Side-chain swaps in a nanobody designed against acylphosphatase

Target, acylphosphatase (possibly a single domain of it): MSDEARITAWVRGRVQGVGFRWFTRENALEIGGLTGFALNLDDGRVQVVAEGPRENCHRLLDWLRSGDTPGRVDGVTEIWDTPRGGYEGFQVR

Starting nanobody (VHH): QWQLVESGGGLVQAGGSLRLSCTASGFIFRFRISGWYRQTAGNEREWVAAIFADGSTEYADSVKGRFTISRDNAKNTVYLQMNSLKPEDTAVYYCAAMYFNGNPSLPAKIYWGQGTPVTVSS

Predicted starting complex, target first:
């Protein structure tokens, strides 16, 4: 059974200024069915919010942990929630 | 067994120009995003420029106005035209790309080249 989900992930590492948010967007578009954003935080992390089918949210999260990202990911912390809606596409902020 | 192969690096005087090429060997797929990075000894790779499937481009502030990223989709090749080169542009230049994989069960993969050295002498 598929259902809709929301993830919020905080990505630590050398992830700003390396194209990380753009590659995250492009991966989300490749997976499909995802809306949300990737945002640089002031403390050097990237926040990734994605809404869509739960399976698709899991695929994006797996990629963030995969080591196959620009820069270097040292860790990912996430929470799961119900979708809030209101996003147009997947954006870099 | 895909590889990205960079070429076009070398030694050039400050103020000069070089054109780098990045070509995929093997099957030709259109990329979702491709870009150039550079690395000096003892430092982490820094991003330089990116080009997206729709043709839009982005540049690091340090190269904006001097470097131009472009592509030839028929040859599956991405170029970096580097003009008005400065000694601080000296680095090994790497290309990277994420391609359309067409299979949602597989994670997206970023391909990297082995690098082409650029030396800009004063």
């Amino acid at each position: 059974m598929s259902d809709e989900a929301r993830i919020t992930a905080w990505v630590r590492g050398r992830v700003q200024g390396v194209g990380f948010r753009w590659f995250t967007r492009e991966n989300a578009l490749e997976i499909g069915g995802l809306t949300g954003f990737a945002l640089n935080l002031d403390d050097g992390r990237v926040q990734v919010v994605a809404e869509g089918p739960r399976e698709n949210c899991h695929r994006l999260l797996d990629w963030l942990r995969s080591g196959d990202t620009p820069g270097r990911v040292d860790g990912v912390t996430e929470i799961w929630d119900t979708p809030r809606g209101g996003y147009e596409g997947f954006q870099v902020r | 067994q895909w590889q990205l192969v960079e070429s076009g690096g070398g030694l050039v005087q400050a103020g000069g120009s070089l054109r780098l090429s990045c070509t995929a060997s093997g099957f030709i797929f259109r990329f979702r995003i491709s870009g150039w990075y550079r690395q000096t000894a003892g430092n982490e790779r820094e991003w330089v420029a990116a080009i997206f499937a729709d043709g839009s481009t982005e540049y690091a502030d340090s190269v904006k106005g001097r470097f131009t990223i472009s592509r030839d989709n028929a040859k599956n090749t991405v170029y970096l035209q580097m003009n008005s080169l400065k000694p601080e542009d000296t680095a090994v230049y790497y290309c990277a790309a994420m391609y359309f994989n067409g299979n949602p069960s597989l994670p997206a993969k970023i391909y990297w080249g082995q690098g082409t050295p650029v030396t800009v002498s004063s």

The target site centred on a helix carrying Trp22, Phe23, Glu26, Asn27 and Glu30. Around it lay a second helix (Arg59, Asp62, Trp63), two loops (Gly17 to Gly19 and Asp68 to Pro70), and the strand residues Arg14 and Arg72. The nanobody met this surface with its framework and all three complementarity-determining regions (CDRs). Numbering is sequential along each chain and follows no antibody scheme.

All structures and effects on binding were computed, so they are plausible estimates rather than measurements. Each round started from the best design so far, called the template, and was compared with it.

(1) M98L and I110L, both in CDR3, together strengthened the modelled interaction and entered the template. Leu98 kept methionine's contacts with target Phe23 and Asn27 but exchanged Glu26 for Trp63, plausibly a better partner for a nonpolar side chain. Leu110 lay against the same residues as isoleucine, although its backbone hydrogen bond to target Asp68 was absent in this model. Elsewhere, binder Phe100 reached target Asn27, and binder Trp47 left target Trp22. Neither swap could be credited alone.

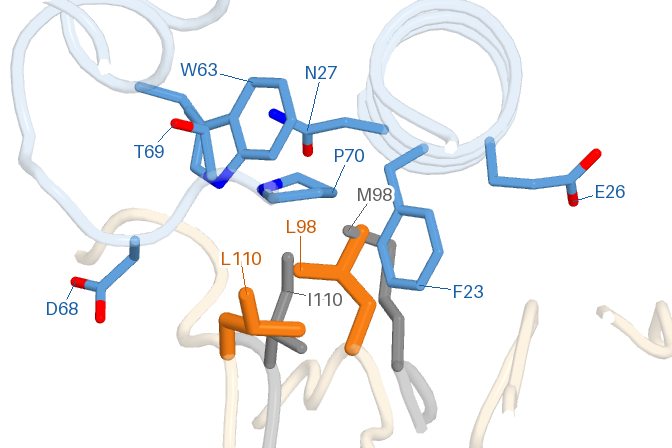
M98L and I110L near target Phe23, Trp63 and Asp68, with old side chains in gray, new ones in orange and target residues in blue. In every panel, a dashed line is a polar contact in that particular model; only those that persist from model to model count as bonds in the text.

(2) R32K in CDR1 was predicted to destabilize the complex and was dropped. Arg32 had formed salt bridges with target Glu26 and Glu30, hydrogen-bonded to the Glu26 backbone, and rested against both residues and Leu29. Lysine kept only the Glu30 salt bridge. Positive charge alone seemed insufficient, probably because a single amino group cannot span as many partners as arginine's broad guanidinium group.

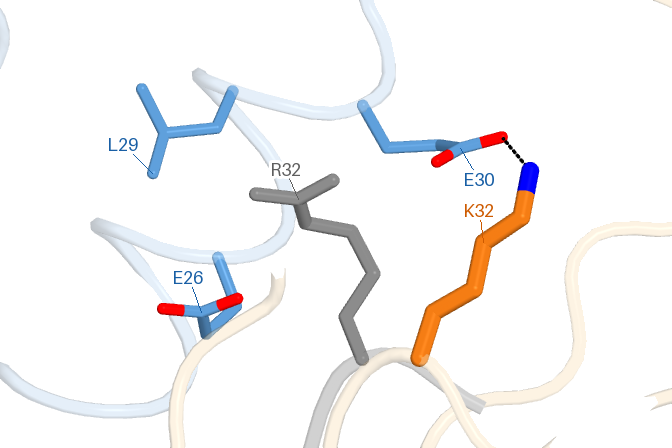
R32K beside target Glu26, Leu29 and Glu30.

(3) With I33V in CDR1 and F100V in CDR3, the modelled interaction became weaker, and the template stood. Val33 still touched target Phe23 and Glu26 but no longer reached Trp22, while Val100 kept target Glu30 and lost Asn27. Each smaller side chain covered less of the helix, and either could have caused the decline.

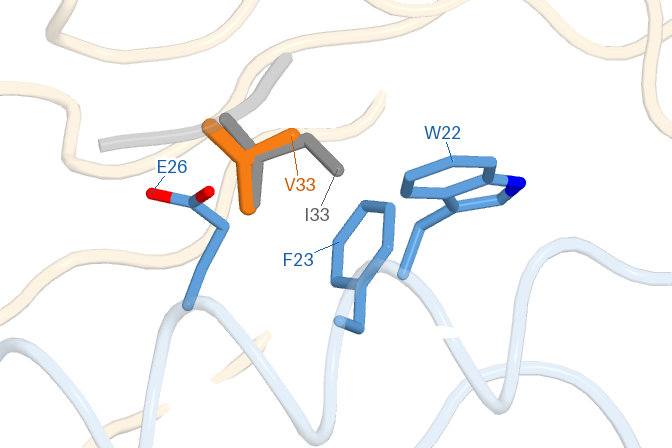
I33V with target Trp22, Phe23 and Glu26.

(4) R32Y made the modelled interaction much weaker and was discarded. Tyrosine found no lasting contact in place of arginine's network with target Glu26, Leu29 and Glu30, and the neighbouring binder Ile33 lost target Trp22. A rigid, neutral ring was apparently a poor match for the two carboxylates.

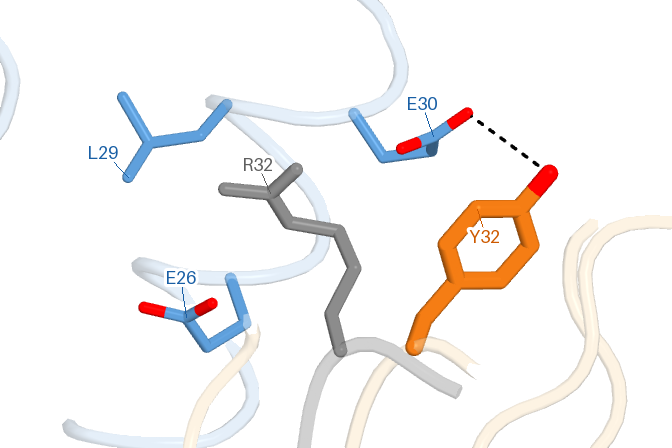
R32Y beside target Glu26, Leu29 and Glu30.

(5) F100L was predicted to destabilize the complex severely and was not kept. Phe100 had lain against target Asn27 and Glu30. The leucine variant could not be placed reliably on the target, so no new contacts were available to explain the result. The flat ring may have supported the interface or the shape of CDR3 in a way that a branched chain could not.

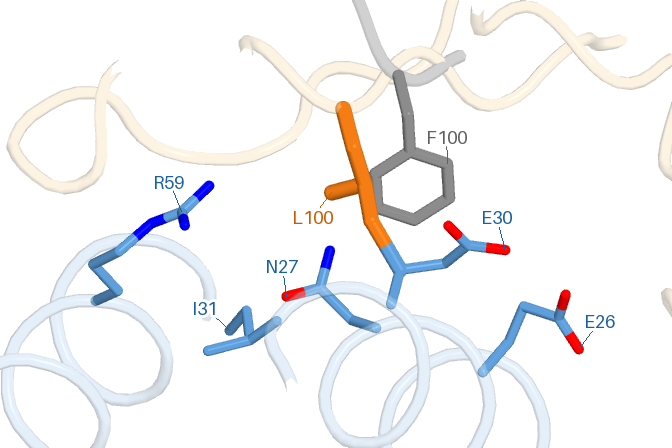
F100L with nearby target residues, including Asn27 and Glu30.

(6) P107L in CDR3 gave a stronger modelled interaction and was carried forward. Proline had made no consistent contact, whereas leucine settled against target Arg59 and Asp62. Binder Pro104 also regained a backbone hydrogen bond to Arg59 seen in the starting design. The longer side chain probably added packing on the second helix, and removing proline's backbone constraint may have let the loop adjust.

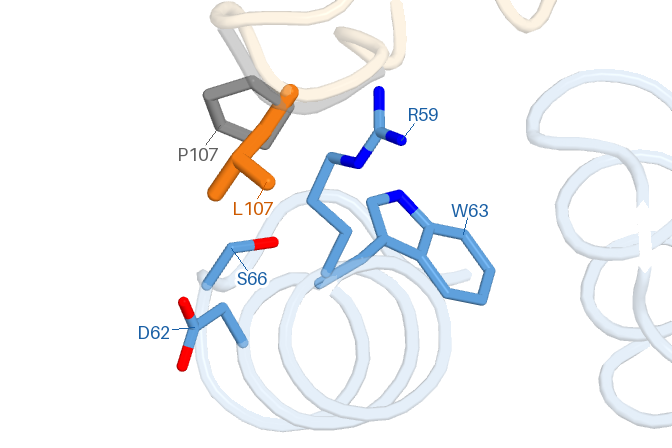
P107L facing target Arg59, Asp62, Trp63 and Ser66.

(7) F52A in CDR2 was predicted to stabilize the complex and joined the template. Phenylalanine had touched target Trp22 and Glu26, and alanine retained only Glu26. However, binder Asp54 gained a salt bridge with target Arg25, and binder Trp47 reached target Gly17. Removing the bulky ring may have allowed the surrounding surface to seat better, outweighing the lost aromatic contact.

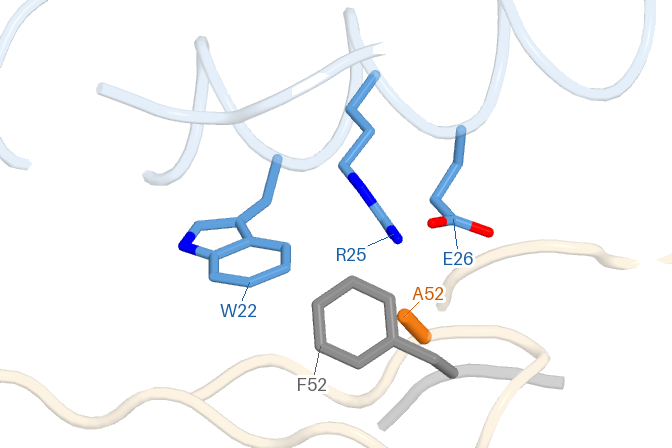
F52A near target Trp22, Arg25 and Glu26.

(8) R32F greatly weakened the modelled interaction, leaving the template unchanged. Like tyrosine, phenylalanine replaced none of arginine's contacts. The two contacts gained in round 7 disappeared, and binder Leu98 lost target Asn27, although binder Ala50 picked up target Trp22. These wider changes suggested that Arg32 helped to position the whole nanobody on the helix.

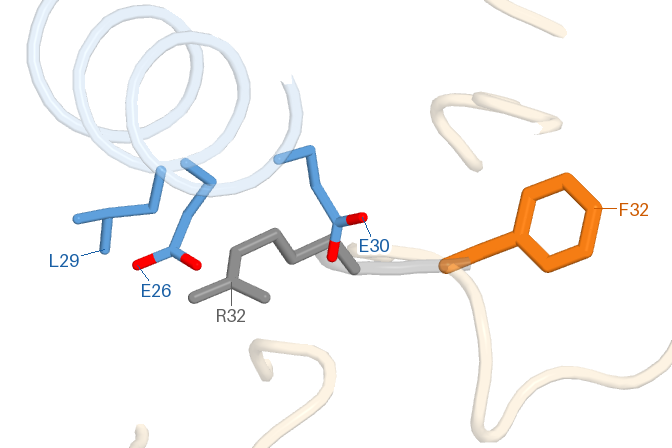
R32F beside target Glu26, Leu29 and Glu30.

(9) The CDR3 pair P104T and L107T was predicted to destabilize the complex and was set aside. Thr104 preserved the backbone hydrogen bond to target Arg59. Thr107 touched target Asp62, as leucine had, and added Trp63. The contacts therefore did not explain the loss; reduced loop rigidity at 104 or less nonpolar surface at 107 may have contributed.

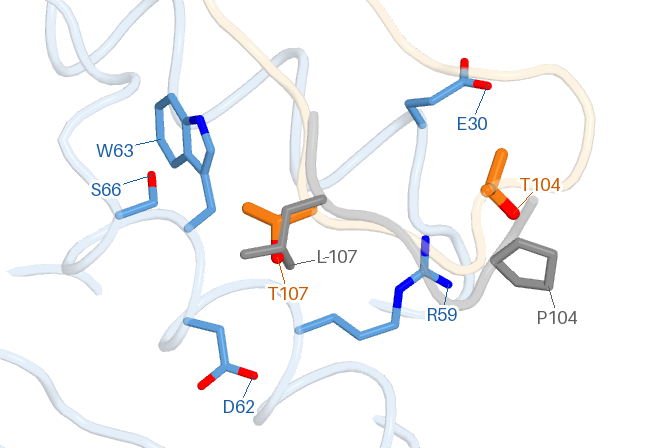
P104T and L107T near target Arg59, Asp62 and Trp63.

(10) After E58I in CDR2 and L106K in CDR3, the modelled interaction grew stronger, and both swaps were retained. Ile58 lay against target Trp22, as glutamate had, while Lys106 only grazed target Arg59, like the leucine before it. The salt bridge from binder Asp54 to target Arg25 was lost. A nonpolar partner for the tryptophan ring was a plausible source of the gain, but the swaps were not tested separately.

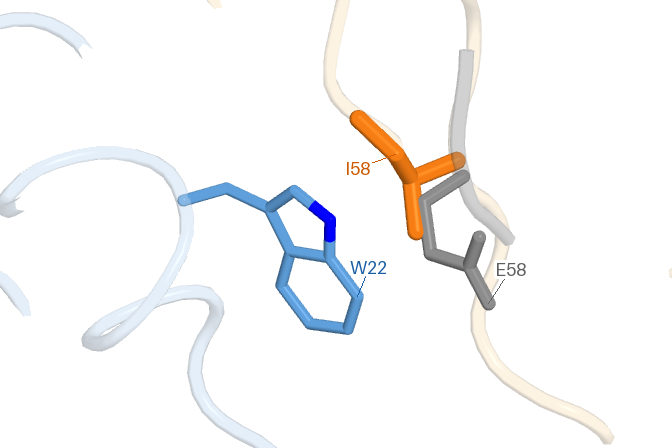
E58I next to target Trp22.

(11) I33K brought a large predicted destabilization and was rejected. Ile33 had nestled against target Trp22, Phe23 and Glu26, and the lysine variant yielded no dependable arrangement of the complex. Although Glu26 offered an opposite charge, burying an amino group beside the two rings probably cost more than any salt bridge could repay.

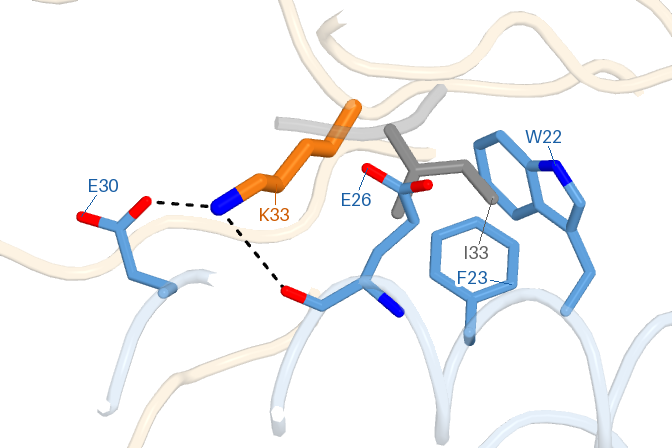
I33K among target Trp22, Phe23, Glu26 and Glu30.

(12) L110F weakened the modelled interaction and was not adopted. In this template, Leu110 contacted target Phe23, Asp68 and Thr69 and made a backbone hydrogen bond to Asp68. Phenylalanine kept all of these and added target Pro70, so no lost contact accounted for the result. The larger ring may have fitted the space less comfortably.

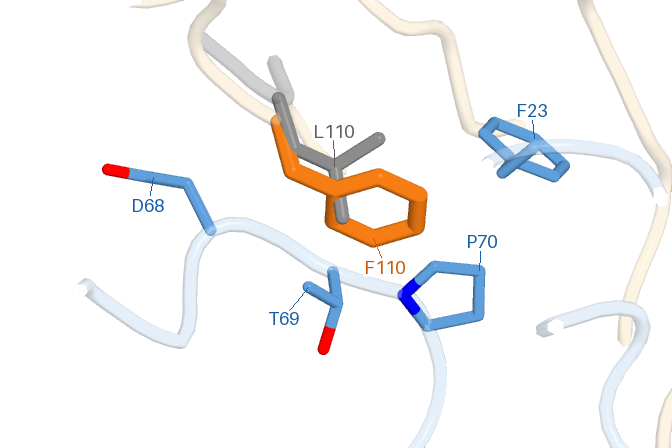
L110F with target Phe23, Asp68, Thr69 and Pro70.

(13) K109H in CDR3 was predicted to make the complex less stable, so lysine stayed. Both side chains lay against target Asp68, but histidine formed a hydrogen bond where lysine had formed a salt bridge. Histidine is mostly uncharged at neutral pH, and the loss of charge pairing was the likely cause.

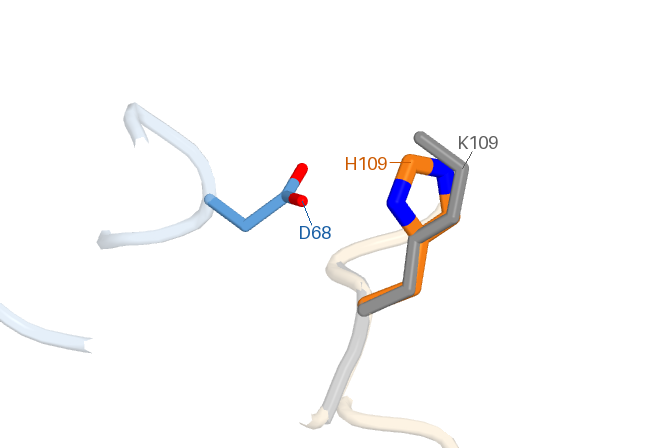
K109H next to target Asp68.

(14) Combining P104E with L110I left the modelled interaction far weaker, and neither swap was kept. Glu104 lost proline's backbone hydrogen bond to target Arg59 and held no persistent contact, despite their opposite charges. Ile110, a return to the starting residue, added target Pro70 but lacked the backbone hydrogen bond to Asp68. Losing two backbone attachments may have loosened CDR3, though each swap's share was unresolved.

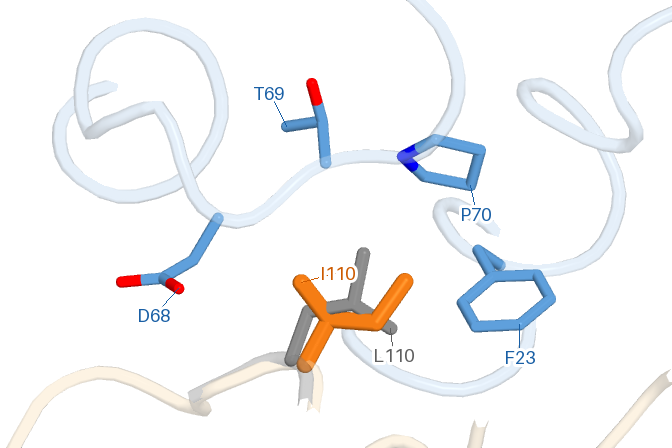
L110I with target Phe23, Asp68, Thr69 and Pro70.

(15) F100P was predicted to destabilize the complex and was dropped. Proline stayed against target Glu30 but lost Asn27, as valine had in round 3. Its small ring probably could not cover both residues, and it may also have constrained the loop backbone.

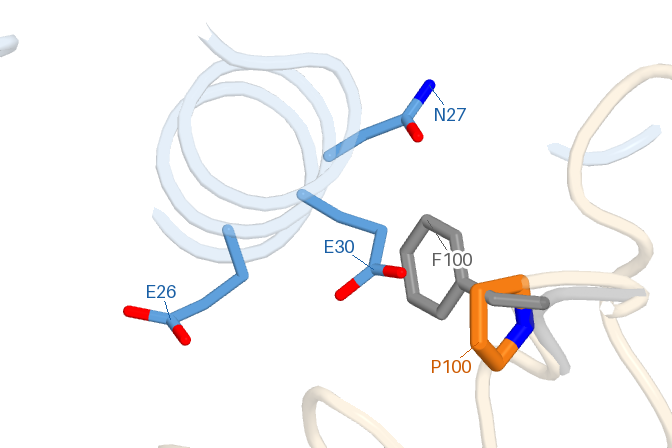
F100P near target Glu26, Asn27 and Glu30.

(16) A50Y in CDR2, together with F100Q, produced a weaker modelled interaction, and the template was retained. Alanine had made no stable contact, whereas Tyr50 lay against target Trp22 and Phe23 and hydrogen-bonded to Glu26 and the Trp22 backbone. Gln100 kept target Glu30 but lost Asn27. Binder Arg32 and Arg45 also lost hydrogen bonds to target Glu26 and Arg14, respectively, and binder Trp47 left target Gly17. Tyrosine may have gained its contacts by displacing others, but its effect could not be separated from the removal of Phe100.

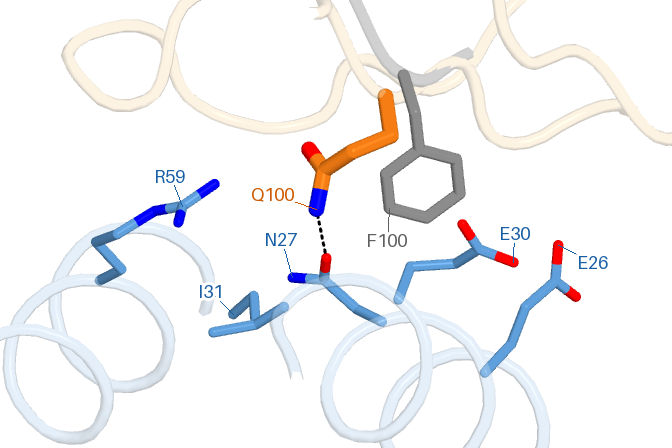
F100Q with nearby target residues, including Asn27 and Glu30.

The best design overall came from round 10 and carried F52A, E58I, M98L, L106K, P107L and I110L. Its modelled interaction was far stronger than that of the starting nanobody, and its interface was predicted with confidence.

Final nanobody: QWQLVESGGGLVQAGGSLRLSCTASGFIFRFRISGWYRQTAGNEREWVAAIAADGSTIYADSVKGRFTISRDNAKNTVYLQMNSLKPEDTAVYYCAALYFNGNPSKLAKLYWGQGTPVTVSS

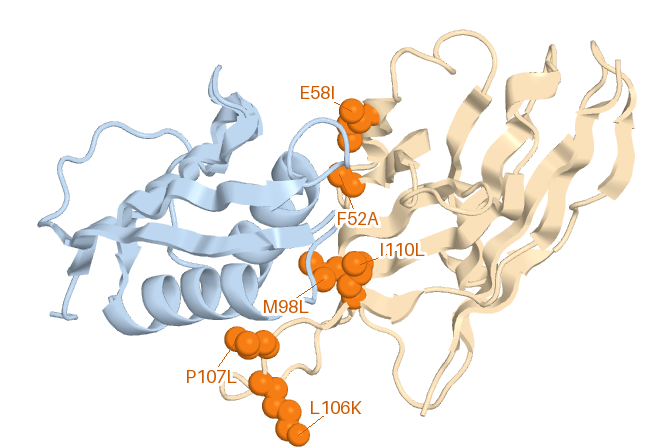
The final complex, with the target in pale blue, the nanobody in pale orange and side chains that differ from the start as orange spheres.

The predictions favored a binder with nonpolar side chains over the target's aromatic residues and complementary charges around them. Binder Ile33, Ile58, Leu98 and Leu110 together covered target Trp22, Phe23 and Trp63. Arginine at binder position 32 bridged target Glu26 and Glu30, lysine at 109 paired with target Asp68, and phenylalanine at 100 spanned target Asn27 and Glu30. Binder Pro104 and Leu107 engaged the second helix, and small alanine was preferred to phenylalanine at 52. Framework contacts, including Tyr37 with the target Val18 backbone and Glu44 with target Arg14 and Arg72, were present at both start and finish, but these residues were never swapped.

The predictions disfavored lysine and especially aromatic rings at binder position 32, lysine at 33, histidine at 109, phenylalanine at 110, and every design that replaced Phe100 or Pro104. Extra contacts alone did not ensure a gain: the models favored side chains that fitted while preserving the Arg32 network and the attachments of CDR3.